# A minibinder against a MaoC-like dehydratase domain

The target is the N-terminal of MaoC-like dehydratase domain-containing protein from Pseudomonadota.

Target sequence: MAQDHVRIAEDAKGKRATYDEIEVGQTLGSMEWMVTEDMINQQCEMDMDYHLWFSVDSPWGRRIAPPQISYRPPRWLFSRAYNVRGLFYKWELENVRPIMPGVTLKVTGSIADKYVKNDREFVVYQAEAVDPEGNVIFRTRRTHVLDFVERTAPRAGKGIDSGIKPEKI

Starting binder: SPPLFYFRLVKRPNSDPPPFKFLYYIDRDGRVYFLQFNDLMDKEEKKELLKSFIRRAEEEGFDKEAIEKALKLVMS

A model of the two together, with the target as the first chain:
């Protein structure tokens, strides 16, 4: 099944994964992900990133998604595998092709690295998204601080439509 | 041909924690190069990330004035 069960954080029954438990090279499995026009509208509004290519039309014959929308699948794949309450550190993204609304992508992820710096524990996860024809759409690397153990306050903002809603994925 | 899309700086308002800034550009082929980082990142690492990102943008032929304007906003 595309939602494979490689490593599932819930199998640890709520226990946080530690730095030592994270295995570099560990596959995070794959997921299918499709951006809708409503998701694009919400992302643009939330970020106040208004460009005609995201709202009207583009050189590719229709509107395209703002690139920052693609944080969602890699983060979900990571969270599915490891129950960590890290803090976002950095994100490096390359879109090889525009993200088109209505096109289902297959996003595959893995743990790319982990390291300690200045007494903080870091994990790097990466992902690649391909369209139904196998064309690469984006490649991404995201880094989180794992040993930030302070419990963050509940998020004050409204939830957004991530496109990852668990409707029997 | 000139790039199809200019250098972008985006500030996300009304977030908790404070607004994150991110920076990207889209080249003439529609490729996106995107960077975001936490303010907890040490100064030297920030400088290296920004230097590399800017160098790539200059190699793609983006307007130097637009790049400088975006850098001011990111570093402010």
């Amino acid at each position: 099944m595309a939602q494979d069960h490689v490593r599932i954080a819930e199998d640890a029954k709520g226990k946080r994964a530690t730095y030592d438990e994270i295995e570099v090279g560990q596959t995070l499995g794959s997921m299918e992900w499709m951006v809708t026009e409503d998701m694009i509208n919400q992302q643009c509004e939330m970020d106040m990133d208004y460009h005609l290519w995201f709202s009207v039309d583009s050189p590719w014959g229709r509107r395209i998604a703002p690139p920052q929308i693609s944080y969602r699948p890699p983060r979900w794949l990571f969270s599915r595998a490891y129950n960590v309450r890290g803090l976002f550190y950095k994100w490096e993204l390359e879109n090889v092709r525009p993200i088109m609304p209505g096109v289902t992508l297959k996003v595959t992820g893995s743990i790319a690295d982990k390291y300690v710096k200045n007494d903080r524990e870091f994990v790097v996860y990466q992902a690649e998204a391909v369209d139904p024809e196998g064309n690469v759409i984006f490649r991404t690397r995201r880094t989180h601080v794992l040993d930030f153990v302070e419990r963050t306050a509940p998020r004050a903002g409204k939830g957004i439509d991530s496109g990852i809603k668990p409707e029997k994925i | 041909s000139p790039p199809l899309f200019y250098f972008r700086l985006v500030k996300r308002p009304n977030s908790d924690p404070p607004p994150f800034k991110f920076l990207y550009y889209i080249d003439r082929d529609g490729r996106v190069y995107f960077l975001q980082f936490n303010d907890l990142m040490d100064k030297e690492e920030k400088k290296e990330l920004l230097k590399s990102f800017i160098r790539r943008a200059e190699e793609e032929g983006f307007d130097k004035e637009a790049i400088e304007k975006a850098l001011k906003l990111v570093m402010s």

All structures and binding effects here were predicted, not measured, and may be mistaken.

## The binder's N-terminal loop and second strand

The P13L/Y24F/E45P mutant was predicted to be a far weaker binder than the starting baseline. It had no reliable pose. Binder P13 had only grazed target M46, but Y24 had hydrogen-bonded to target D49, and E45 had formed salt bridges with target K90 and K117. Phenylalanine lacks the hydroxyl, and proline removes the charge and disrupts helices, so either could have been responsible.

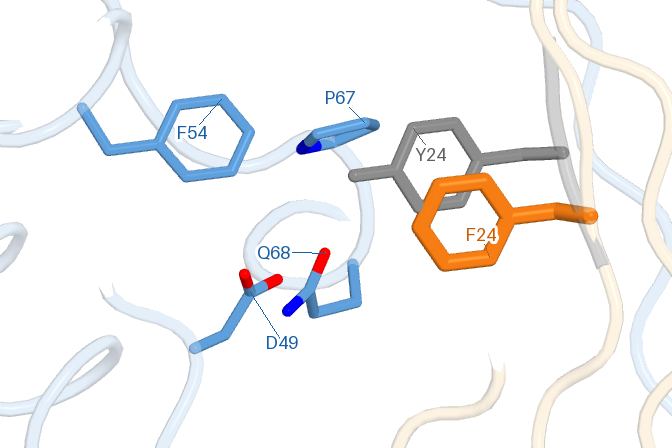
Y24F beside target D49, F54, P67 and Q68, with the old side chain gray, the new one orange and target residues blue. Here and below, any dashes link polar atoms that lie close in one sampled model; the text goes by what most predictions agree on, which may be fewer bonds.

The binder with L4N outbound the baseline in the prediction and took its place. Loop residue L4 had packed against target W53, whereas asparagine only brushed it. The contacts did not explain the gain, though a polar residue may suit this loop.

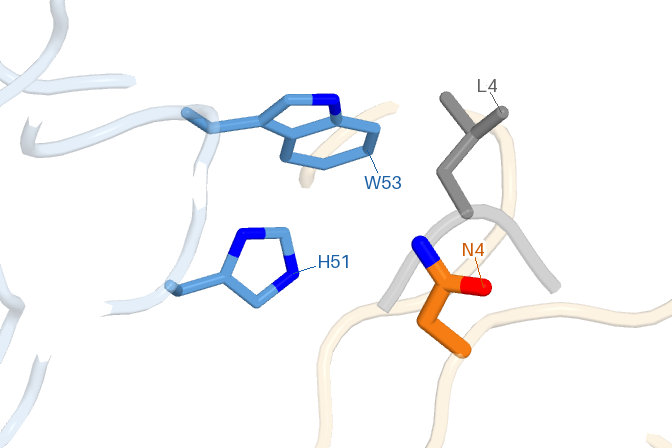
L4N near target H51 and W53, with the old binder laid onto the new pose.

Predicted binding strength for F22Y seemed lower than for the baseline. On the second strand, both rings packed against target Q68, and tyrosine added hydrogen bonds to Q68 and D49. Those bonds may not have repaid the cost of stripping water from the hydroxyl.

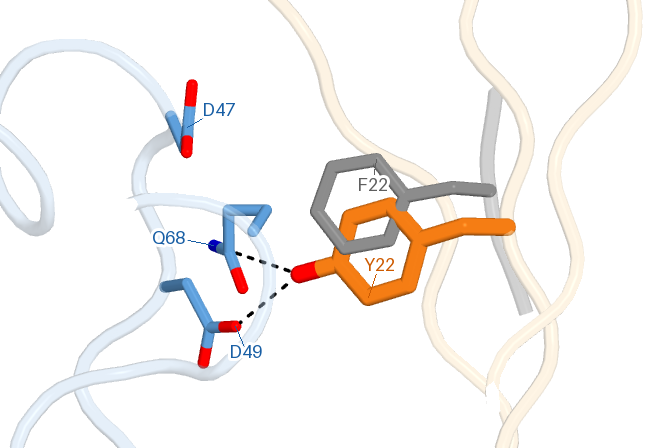
F22Y with target D47, D49 and Q68.

Together, N4Q/D16E/L35F weakened predicted binding. The longer loop residues Q4 and E16 lost faint contacts with target W53 and R75, respectively. On the third strand, F35 still grazed target W91 but no longer E92, while binder L49 moved from target K90 to E92. No single replacement could be blamed.

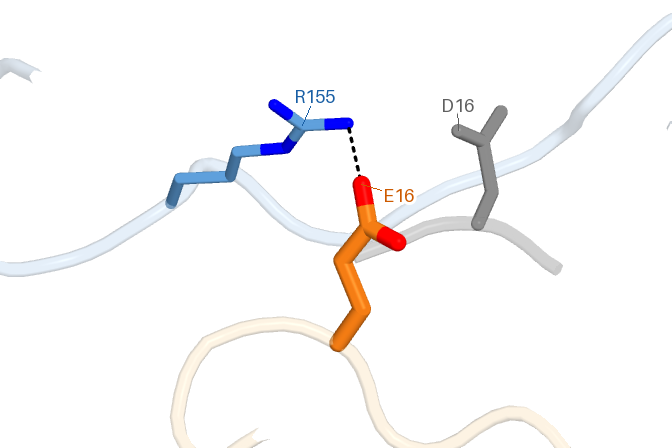
D16E near target R155, with the old binder laid onto the new pose.

The I26T mutant was modelled as a weaker binder than the baseline. On the second strand, isoleucine had packed against target W53 and F54, but threonine reached only W53. This aromatic patch probably favored the larger, fully nonpolar side chain.

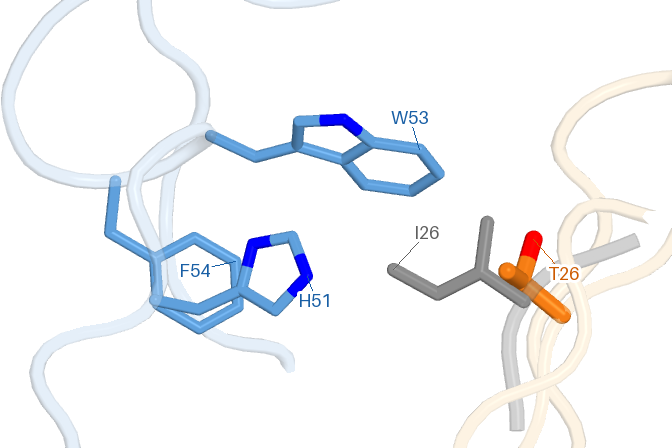
I26T with target H51, W53 and F54.

## The helix and the paired strands

The binder with L49K was predicted to underperform the baseline badly. Leucine in the binder's helix had packed against target K90, and with lysine no dependable pose emerged. A positive charge there plausibly repelled K90, besides removing a hydrophobic contact.

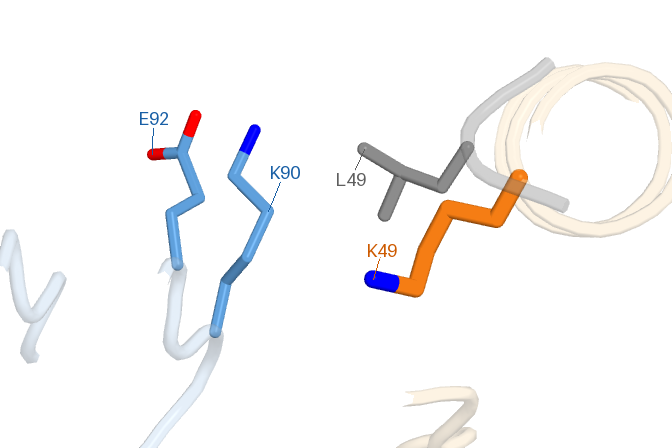
L49K near target K90 and E92.

Computed binding for P17N/D29F/V32R appeared weaker than for the baseline. In the binder's loops, N17 lost proline's packing on target L87, and F29 merely skimmed target W60, as aspartate had. On the third strand, R32 kept the backbone hydrogen bond to target N95 but traded packing on P67 and N95 for a salt bridge to E94. The pose shifted, with binder R31 gaining target D49 and F54 while F22 and Y24 lost some packing. Arginine may have been too bulky, but its effect was not isolated.

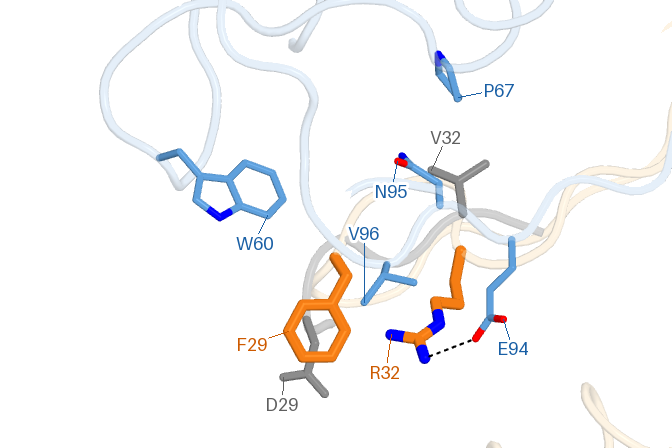
V32R and D29F with target W60, P67, E94, N95 and V96.

V32A strengthened predicted binding and joined L4N in the baseline. Alanine preserved valine's packing on target P67 and N95 and its backbone bond to N95. Elsewhere, binder D16 met target A156, and D42 regained a starting salt bridge with K117. The smaller side chain perhaps let the paired strands settle more comfortably.

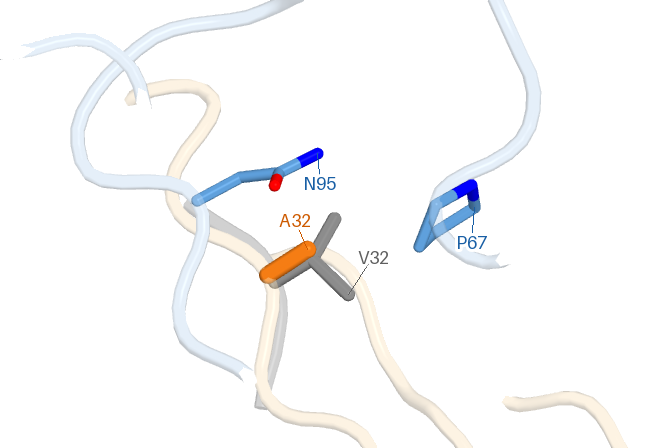
V32A with target P67 and N95.

The Y24W mutant was expected to be a much weaker binder than the baseline. Tyrosine had hydrogen-bonded to target D49 and packed on F54 and P67. Tryptophan kept F54 and reached W53 but lost the other two, and binder R12, D16 and F22 also shed contacts. The site apparently needed tyrosine's size and hydroxyl, consistent with the earlier mutant containing Y24F.

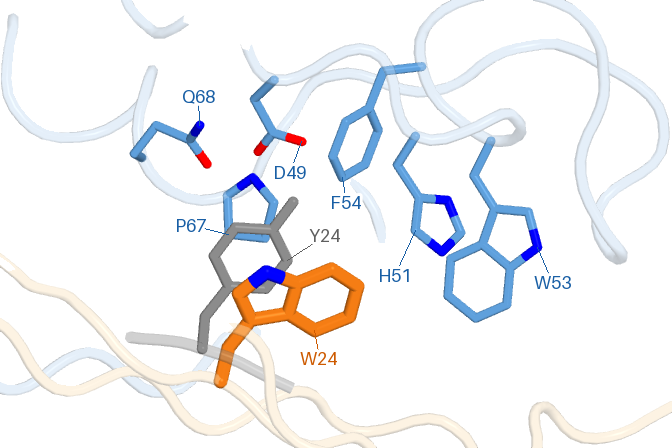
Y24W with target D49, H51, W53, F54, P67 and Q68.

The binder with D27S/Q36E/L40D was predicted to outbind the baseline, and all three replacements were carried forward. S27 still barely met target W60, and E36 retained the packing on target F88 and the backbone bond to W91. Loop position 40, previously without a steady partner, formed a salt bridge with target R151. Binder Y33 and F34 gained packing, while P13 and D16 lost some. The new charge pair was a plausible cause, but it was never tested alone.

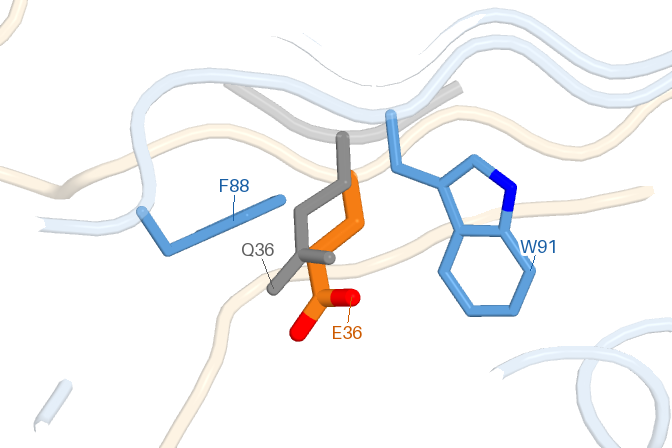
Q36E with target F88 and W91.

## Around the third strand and its flanks

Predicted binding strength for R56K seemed about level with the baseline, which stayed in place. Neither basic residue at this helix position held a target contact. The pose shifted and binder F34 lost its packing on target P67, at little apparent cost.

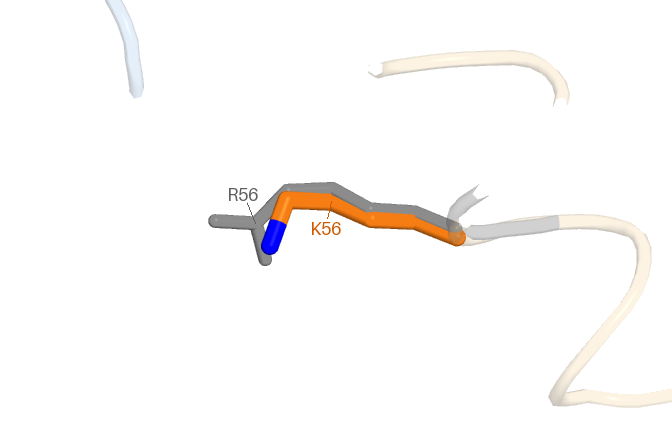
R56K, with no target residue close enough to draw.

D42S left predicted binding essentially as it was, and was not kept. Serine gave up this loop's salt bridge to target K117, and the pose moved. That charge pair was apparently dispensable, perhaps because water competed for it.

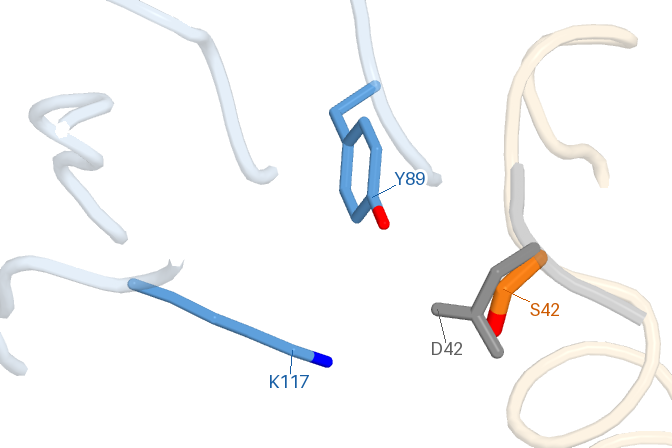
D42S near target Y89 and K117.

The M41I mutant was much like the baseline in computed binding, and was also set aside. Methionine in this loop had packed on target Y89 and K90, and isoleucine kept only Y89. New contacts from binder D42, E45 and L49, to target Y89, K90 and E92 respectively, may have compensated.

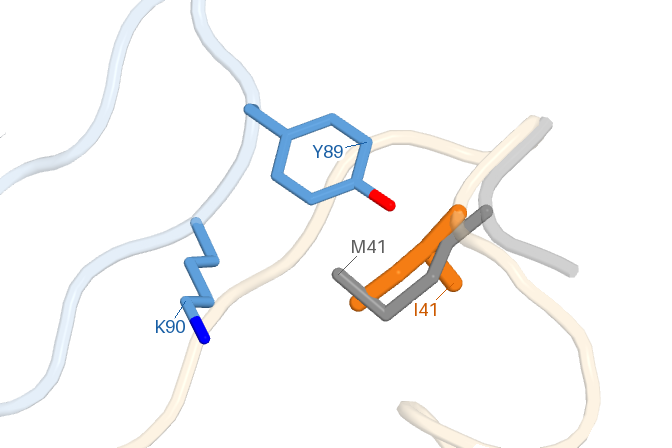
M41I with target Y89 and K90.

The binder with G30S/L35K/L49I fell far below the baseline in the prediction. On the third strand, S30 turned glycine's faint contacts into packing on target W60 and a hydrogen bond to the V96 backbone, and K35 formed a salt bridge with target E92. However, I49 nearly lost target K90, binder Y6 and R8 exchanged hydrogen bonds for packing, and F22 left target D47. Serine may have strained a backbone suited to glycine, or isoleucine may have fitted the helix poorly; the effects could not be separated.

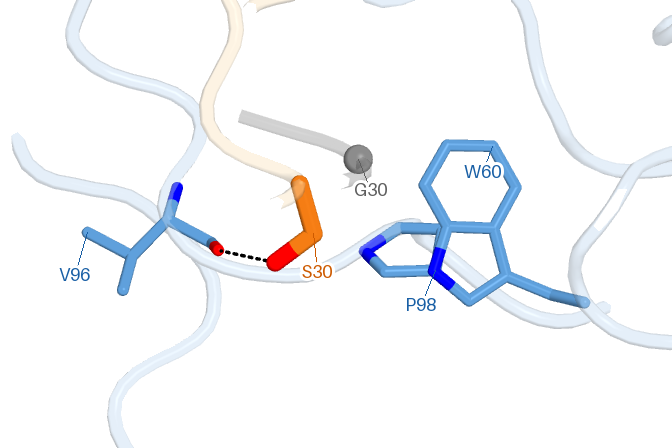
G30S with target W60, V96 and P98.

Modelled binding for Y33F looked about equal to the baseline's, so tyrosine stayed. Phenylalanine on the third strand kept the packing on target L93 and E94 and added E92 as the pose shifted. The hydroxyl seemed to contribute little here.

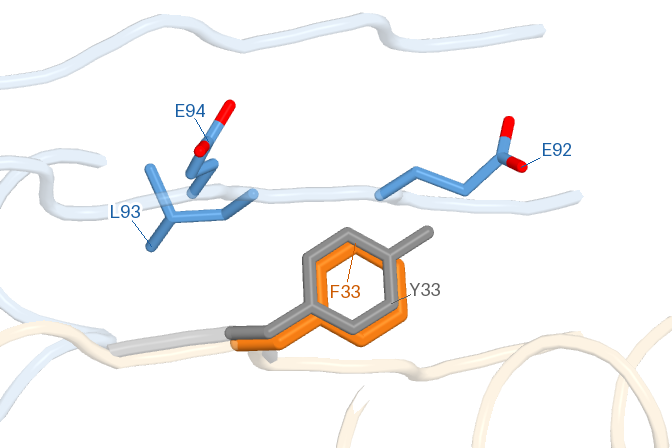
Y33F with target E92, L93 and E94.

R28E made little difference to predicted binding and was not adopted. Both side chains in this loop only grazed target W60, which probably explains why reversing the charge was tolerated.

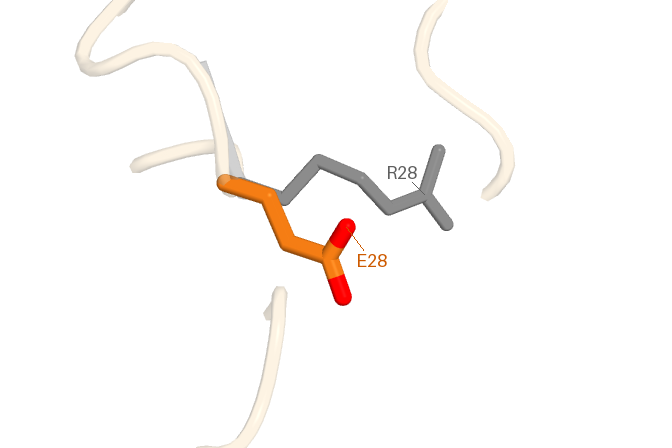
R28E, with no target residue close enough to draw.

## The whole interface

The best design carried L4N/D27S/V32A/Q36E/L40D. It was predicted to bind far better than the start, with a confidently modelled interface.

Final binder: SPPNFYFRLVKRPNSDPPPFKFLYYISRDGRAYFLEFNDDMDKEEKKELLKSFIRRAEEEGFDKEAIEKALKLVMS

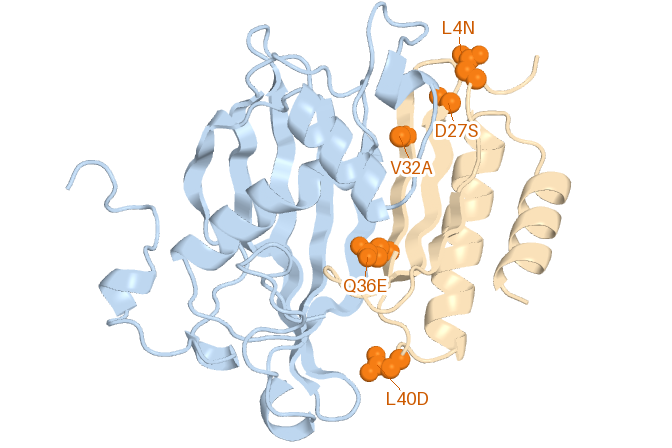
The final complex, with the target pale blue, the binder pale orange and side chains that differ from the start as orange spheres.

The predictions favor a binder that pairs with the target's strand, through backbone hydrogen bonds from binder positions 32, 34, 36 and 38 to target N95, L93, W91 and Y89. Along that stretch, alanine suits position 32, either tyrosine or phenylalanine serves at 33, and F34 packs against target P67, Q68, W91 and L93.

On the neighboring surface, they favor binder Y24 bonded to target D49, nonpolar I26 against target W53 and F54, phenylalanine at 22, and asparagine over leucine at 4. Binder R8 and R12, never varied, complement target D49 and D47. At the basic end, the favored design sets binder L49 against target K90, E45 between K90 and K117, and D40 opposite R151. Binder positions 28, 41, 42 and 56 tolerated the replacements tried.

The predictions argue against tryptophan at binder position 24, lysine at 49, threonine at 26 and tyrosine at 22. They also caution against adding polar contacts at the expense of existing fit, since several mutants gained hydrogen bonds or salt bridges and still fared worse.